Side-chain recognition at a strand edge of PqqD

An exposed β-strand poses two chemical problems for a binder. Its backbone offers hydrogen bonds that water can satisfy just as well, and its side chains form an uneven surface that must be matched in shape. In coenzyme PQQ biosynthesis protein PqqD from Kitasatospora, such a strand bears valine and leucine, with helices and acidic loops nearby.

Target sequence: MGGAWGTADGPWVGRGSPAHPIGWRLRTGVRLTEDGACDPPVLLHPEGVLLLNERSAAVLRLCDGSRGAGAITAALSAEFAEVAAEQVLAFLAGIAEQGLIEGVCLGERGGG

Starting minibinder, 70 residues: MSEFEYYMKLFQEVAEKDPEKALEIIEKLLEIREYMPFGPPYRFNKKNIKYFLYFIFYVRKYRKIKKLLQ

Modelled complex:
């Protein structure tokens, strides 16, 4: 087995790769609400509330631990026109930076 | 400061005292969000959370009015 850290991009480990696929999920204590036709979608968390729009809510709805950014982008493209993977990645990175979503390894579900 | 943040600050100045102006600003806020693909989400923290409650109240009011006019 070669050297330690060499092929993985350090700052982008949450992005996922074919060898270490990452699925996105909401962290514990974070809840997406899309109640009622009159209410805007929001992400509730212990430090406050994050207002969302229709597309950002759709991204977070798909964050259930089973999908990486590519799968999320593909699912959104079935619902919305002109979905750019780069925009989805930037949005996910921003939400992760706020501590509201986390990456989990696909294919290794905890505790079975 | 983004256009959404600008109008959100205006909304917070009138939310408690000018319902007609509050509704006008809510219409603008919703129009801005409708055209944003993944625009930056707006955060309410513990210091301004009461304006989230006013925001929801006026969004509900606006959308009920709009539905009745259709």
């Amino acid at each position: 087995m070669g050297g330690a850290w060499g092929t993985a991009d350090g700052p982008w480990v949450g992005r996922g790769s074919p060898a270490h696929p990452i699925g996105w999920r909401l962290r514990t204590g974070v809840r997406l609400t899309e109640d009622g036709a009159c209410d805007p979608p929001v992400l509730l968390h212990p430090e406050g509330v994050l207002l969302l729009n229709e597309r950002s809510a759709a991204v977070l709805r798909l964050c259930d631990g089973s999908r990486g950014a590519g799968a999320i982008t593909a699912a959104l493209s079935a619902e919305f026109a002109e979905v750019a993977a780069e925009q989805v990645l930037a949005f996910l990175a921003g939400i992760a930076e706020q501590g509201l979503i986390e990456g989990v390894c696909l294919g290794e579900r905890g505790g079975g | 400061m983004s256009e959404f943040e600008y109008y959100m600050k205006l909304f917070q100045e009138v939310a408690e005292k000018d319902p007609e102006k509050a509704l006008e600003i809510i219409e603008k806020l919703l129009e801005i969000r409708e055209y944003m693909p993944f625009g930056p989400p707006y955060r309410f923290n513990k210091k301004n959370i009461k304006y989230f409650l006013y925001f929801i109240f006026y969004v509900r009011k606006y959308r009920k009015i709009k539905k009745l006019l259709q």

The binder pairs a short strand with target V49 and L51, lays its third helix over target P40, V42 and V49, and extends a loop toward the target's helices. All structures, and the effect of every substitution, come from computer prediction and are not measured. Each candidate is made from and compared with the reference, the best design so far, which is replaced only when a candidate surpasses it.

1. F52I alters a third-helix residue whose ring rests on target V42 and V49. By the model, the candidate is less likely to bind. Isoleucine reaches only V49, and binder F38 loses touch with target S56. The shorter side chain probably cannot span both valines.

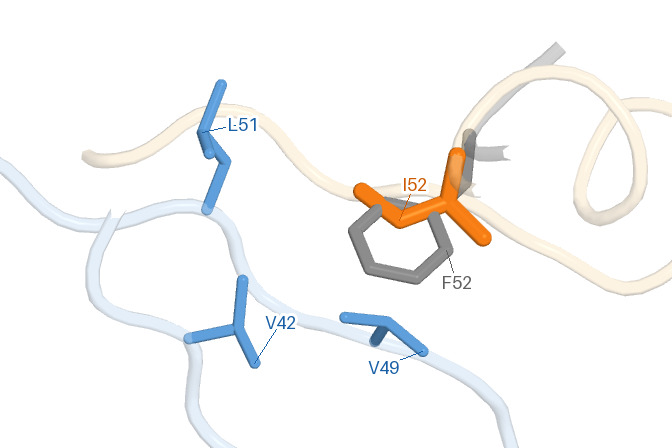
F52I beside target V42, V49 and L51, with the old side chain gray, the new one orange and target residues blue. Throughout, dashed lines are the polar contacts of just the one model drawn; the description keeps to bonds found in a majority of the models.

2. F44Q falls in the binder's strand, where phenylalanine pairs its backbone with target V49 and covers target L51. Predicted binding becomes far less likely, and no reliable docked arrangement emerges. A polar amide presumably makes a poor cover for leucine.

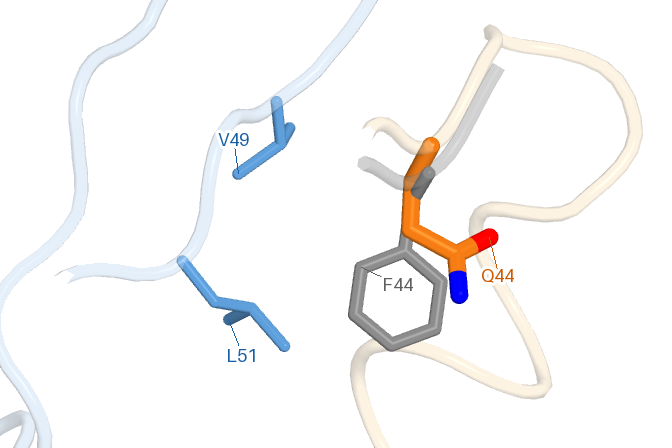
F44Q with target V49 and L51.

3. F52Y and F55L change two third-helix rings, the first lying on target V42 and V49, the second on target P40 and L51. The model finds this pair less likely to bind. Tyrosine keeps both valines, but leucine retains only L51, and binder V59 also leaves target P40. Uncovering that proline may be the cost, although the added hydroxyl could contribute.

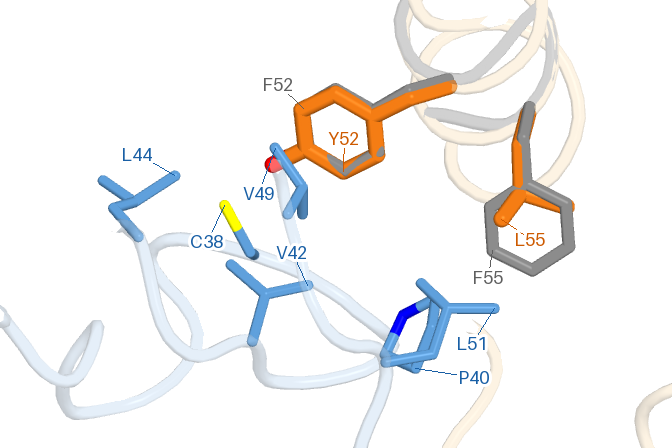
F52Y and F55L with target P40, V42, V49 and L51.

4. R60N replaces a third-helix arginine that forms a salt bridge with target D39. The computed likelihood of binding is about the same, and the reference stands. Asparagine has no lasting partner, while binder F52 gains target L51. The bridge seems dispensable, as ion pairs competing with water often are.

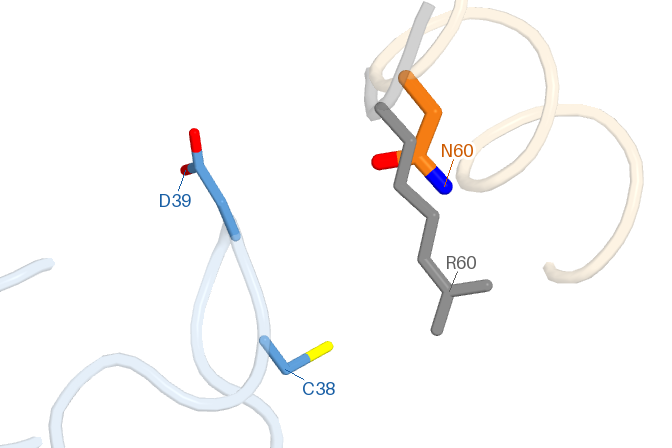
R60N near target C38 and D39.

5. M36V and F38A alter the binder's loop. The methionine's backbone hydrogen-bonds to target N53, while the phenylalanine sits among target R55, S56, V59, L76, Q87, V88 and F91. By the model, this candidate is about as likely to bind, and it is not retained. Alanine merely grazes Q87; valine keeps the backbone bond and leans on N53. Binder R33 and F52 gain target P40 and L51, respectively. These additions may offset the missing ring, or the ring may contribute less than its surroundings suggest.

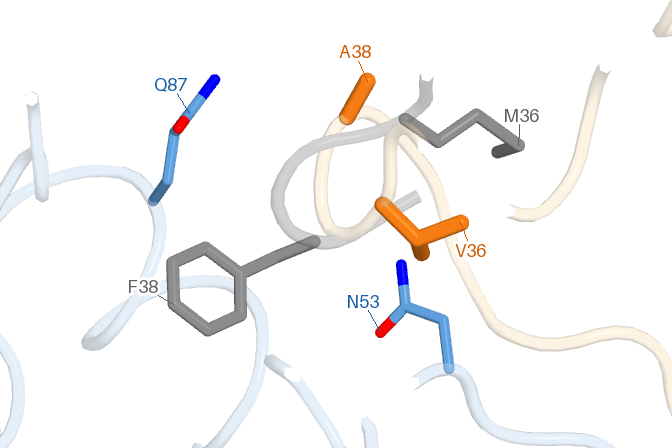
M36V and F38A near target N53 and Q87, with the old binder laid onto the new pose.

6. F44I and I56N replace the strand ring over target L51 and a third-helix isoleucine on target P40. Binding is far less likely in the model, which cannot place the binder with confidence. Loss of the flat ring, new polarity beside proline, or both could be responsible.

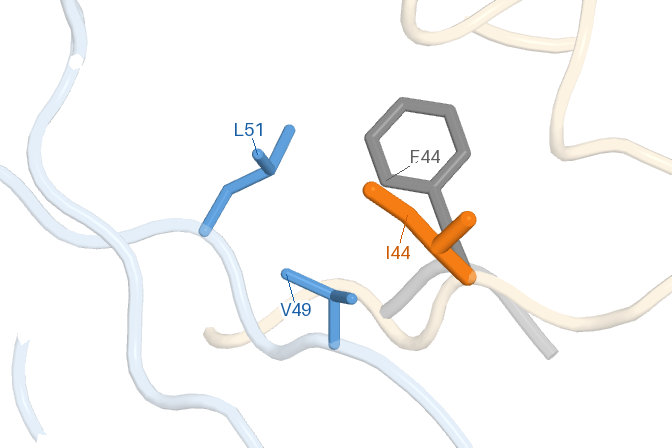
F44I with target V49 and L51.

7. M36A shortens the loop residue whose backbone bonds to target N53, and R43N replaces a strand arginine hydrogen-bonded to target Q98. The model rates the candidate more likely to bind, and it becomes the reference. Alanine preserves the backbone bond, while asparagine bonds to target H45 and rests on target L50. A compact polar group may suit this strand better, but the two substitutions cannot be credited separately.

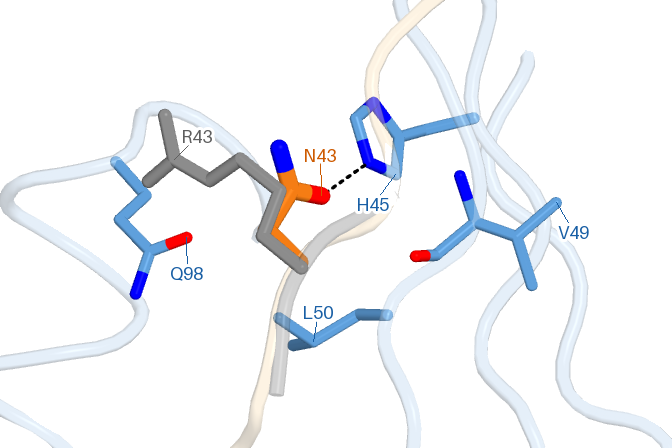
R43N among target H45, V49, L50 and Q98.

8. K46F lies in the loop after the binder's strand, where lysine hydrogen-bonds to the backbone of target P46 and lies against target E47. Binding is predicted to be more likely, and the substitution joins the reference. Phenylalanine only brushes E47, but the backbone of binder P37 gains a bond to target R55. Binder R33, N43 and R60 lose their respective interactions with target N53, L50 and D39. The benefit may come from a shift in the binder's seating.

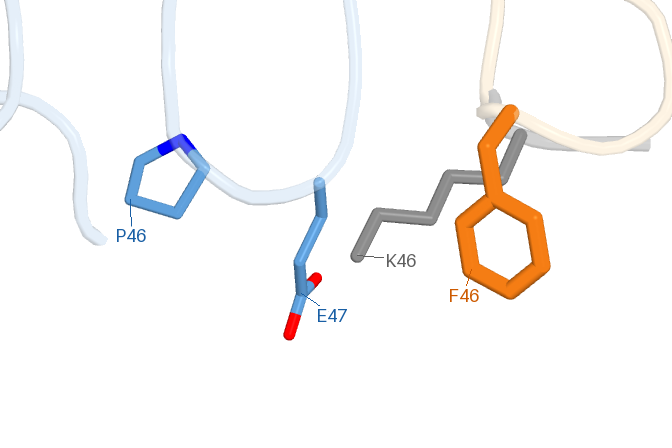
K46F beside target P46 and E47.

9. M8I changes a first-helix methionine that just reaches target L51. This candidate is far less likely to bind, by the model. Isoleucine makes no persistent target contact, binder P37 loses its bond to target R55, and binder P41 leaves target I95. The slight original contact hardly explains the penalty; β-branching may disturb the binder's own helix or core.

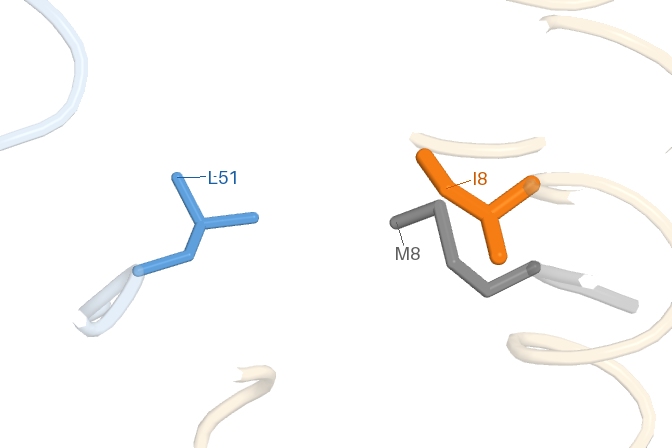
M8I near target L51.

10. P41F replaces a loop proline nestled against target L50, F91 and I95, while L53F changes a third-helix residue with no regular target partner. The model makes binding less likely. Binder F41 pairs its backbone with target L51 and lies on target L52 and N53, while binder F53 stays unengaged. Among other shifts, binder R33 and P37 lose hydrogen bonds to target L52 and N53. Proline's rigidity may organize the loop, though its effect is not isolated.

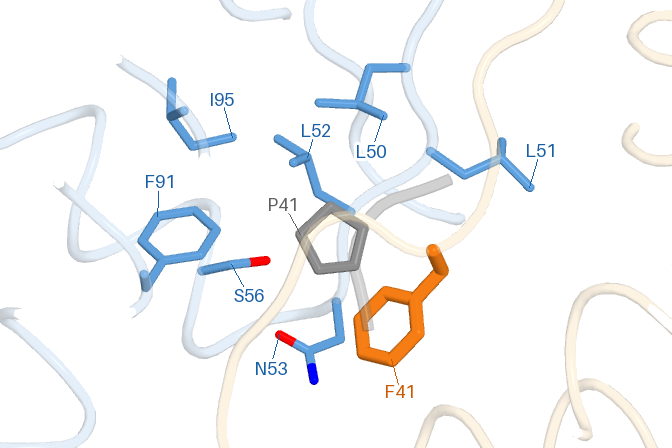
P41F among target L50, L51, L52, N53, F91 and I95.

11. F38W enlarges the loop ring held among target R55, S56, V59, Q87, V88 and F91. The result is far less likely to bind, according to the model. Tryptophan hydrogen-bonds to Q87 but gives up S56 and F91, and binder P41 leaves target I95. Since alanine is tolerated alongside M36V, excess bulk is the plausible fault.

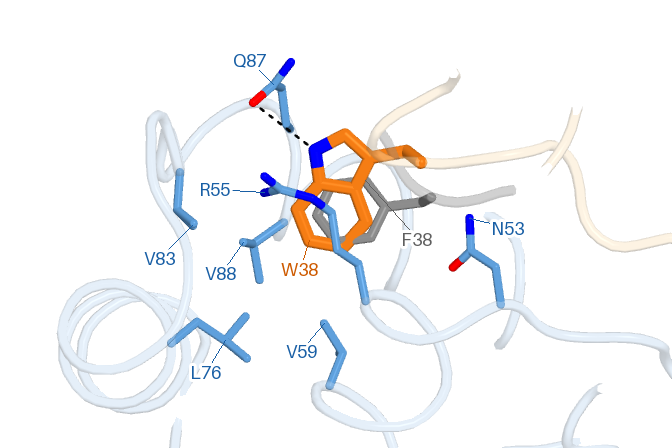
F38W among target R55, V59, Q87 and V88.

12. Y42F removes the hydroxyl from a strand residue that meets target L51 through both backbone bonding and packing; K61L changes a third-helix lysine without a steady target contact. Computed binding is less likely. Phenylalanine keeps both interactions and leucine adds none, while binder P37 loses its bond to target R55. These contacts do not reveal which substitution is responsible.

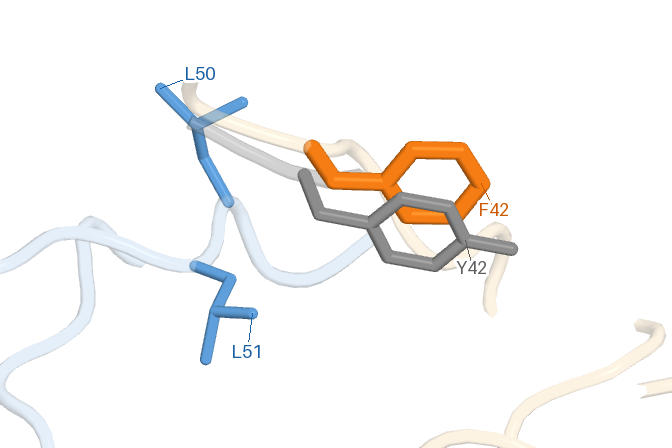
Y42F beside target L50 and L51.

13. F44Q, now made in the current reference, replaces the strand residue that bonds to target V49 and covers target L51. The candidate is far less likely to bind, by the model, and again lacks a dependable pose. The retained substitutions apparently do not relieve the need for this ring.

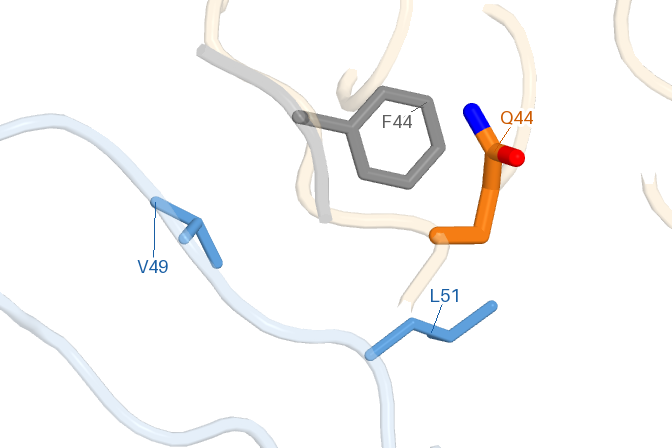
F44Q near target V49 and L51, with the variant laid onto the earlier design's pose.

14. F46Y adds a hydroxyl to the loop ring that skims target E47. The model judges binding far less likely. Tyrosine bonds to the backbone of target P46 and lies on E47, as lysine does. The contacts lost with K46F return, while binder P37 and P41 release target R55 and I95. A hydrogen-bond donor here may draw the binder into a less favorable seating.

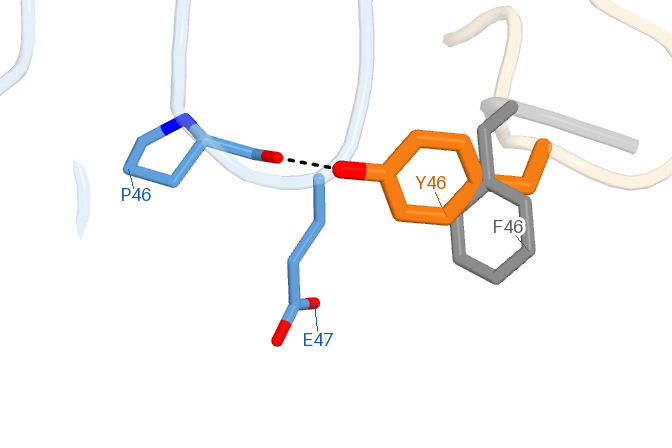
F46Y beside target P46 and E47.

15. F44Y adds a hydroxyl to the strand ring covering target L51. By the model, binding is far less likely. The backbone bond to target V49 survives, but the packing on L51 disappears. Binder P41 also leaves target F91 and I95, and binder P37 loses its bond to target R55. The site seems unable to accommodate a longer ring with a polar tip.

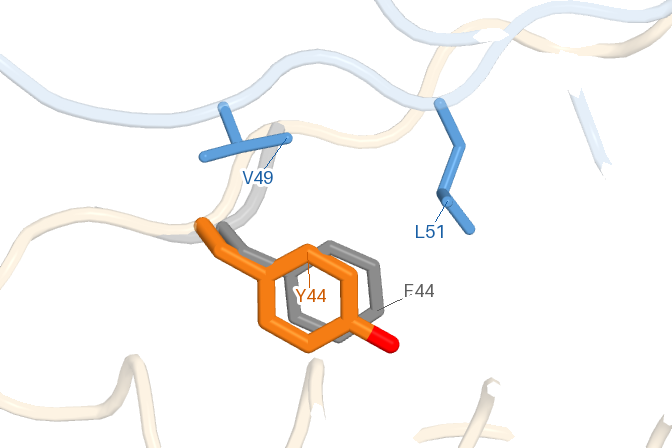
F44Y with target V49 and L51.

16. N45H changes a strand residue in light contact with target E47 and G48. The candidate is predicted to be more likely to bind and becomes the reference. Histidine touches the same residues just as lightly, but neighboring binder F46 now reaches target V49, suggesting an indirect gain in nonpolar packing.

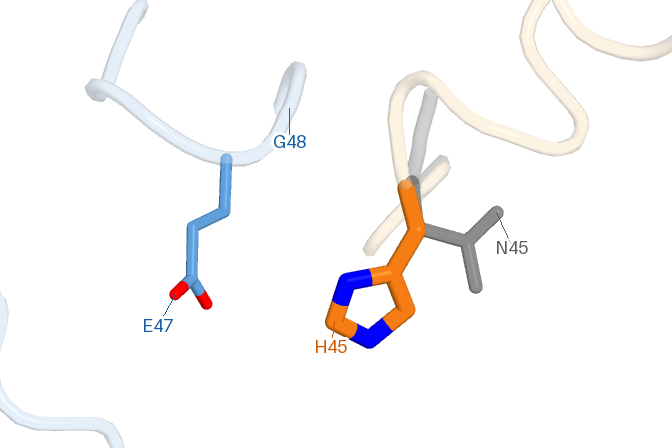
N45H beside target E47 and G48.

17. Y42Q replaces the strand tyrosine that pairs with and rests on target L51. The model finds the candidate far less likely to bind and settles on no trustworthy complex. Glutamine has the same backbone groups, so the ring probably helps hold the pairing in place.

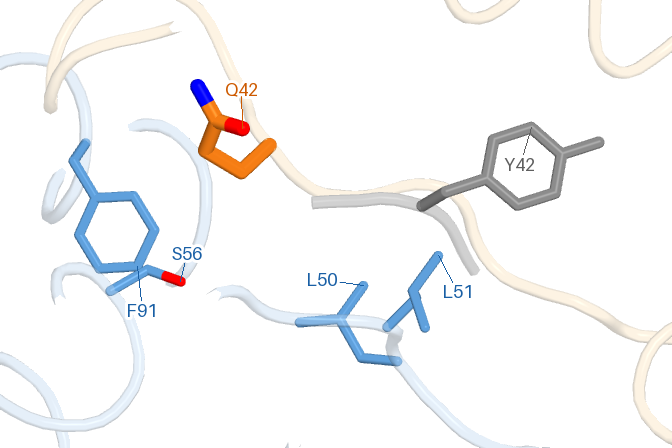
Y42Q near target L50, L51, S56 and F91, with the variant laid onto the earlier design's pose.

The best design is candidate 16, which carries M36A, R43N, N45H and K46F. By the model, it is far more likely to bind than the starting design, and its interface is confidently predicted.

Final sequence: MSEFEYYMKLFQEVAEKDPEKALEIIEKLLEIREYAPFGPPYNFHFKNIKYFLYFIFYVRKYRKIKKLLQ

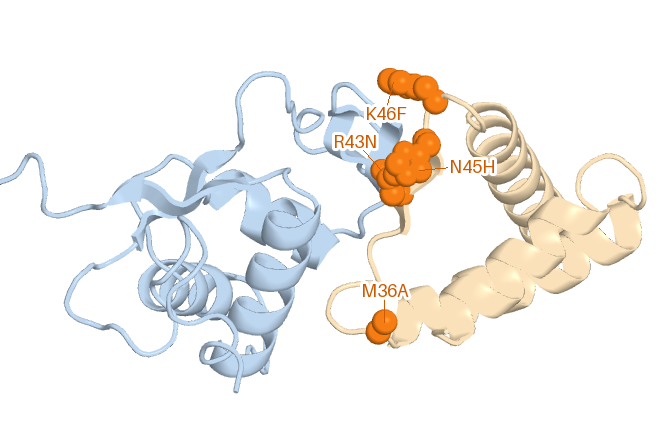
The final complex, with the target pale blue, the binder pale orange and side chains that differ from the start as orange spheres.

The predictions favor a binder that pairs its backbone with target V49 and L51 and covers that leucine with aromatic rings. Binder position 44 calls for phenylalanine, with even tyrosine heavily penalized, and position 42 does best as tyrosine. On the third helix, phenylalanines at 52 and 55 suit target V42, V49 and L51.

Around this core, the favored binder has proline at 41 against target L50, F91 and I95, histidine at 45, and phenylalanine at 46 along target P46 to V49. Asparagine at 43, bonded to target H45, is favored together with alanine at 36. Binder F38 fits among the target's helices, although neither its ring nor the salt bridge from binder R60 appears indispensable.

The predictions argue against glutamine at binder positions 42 and 44, a ring hydroxyl at 44 or 46, tryptophan at 38 and isoleucine at 8. A new hydrogen bond at this site appears to be a poor bargain when it displaces nonpolar packing.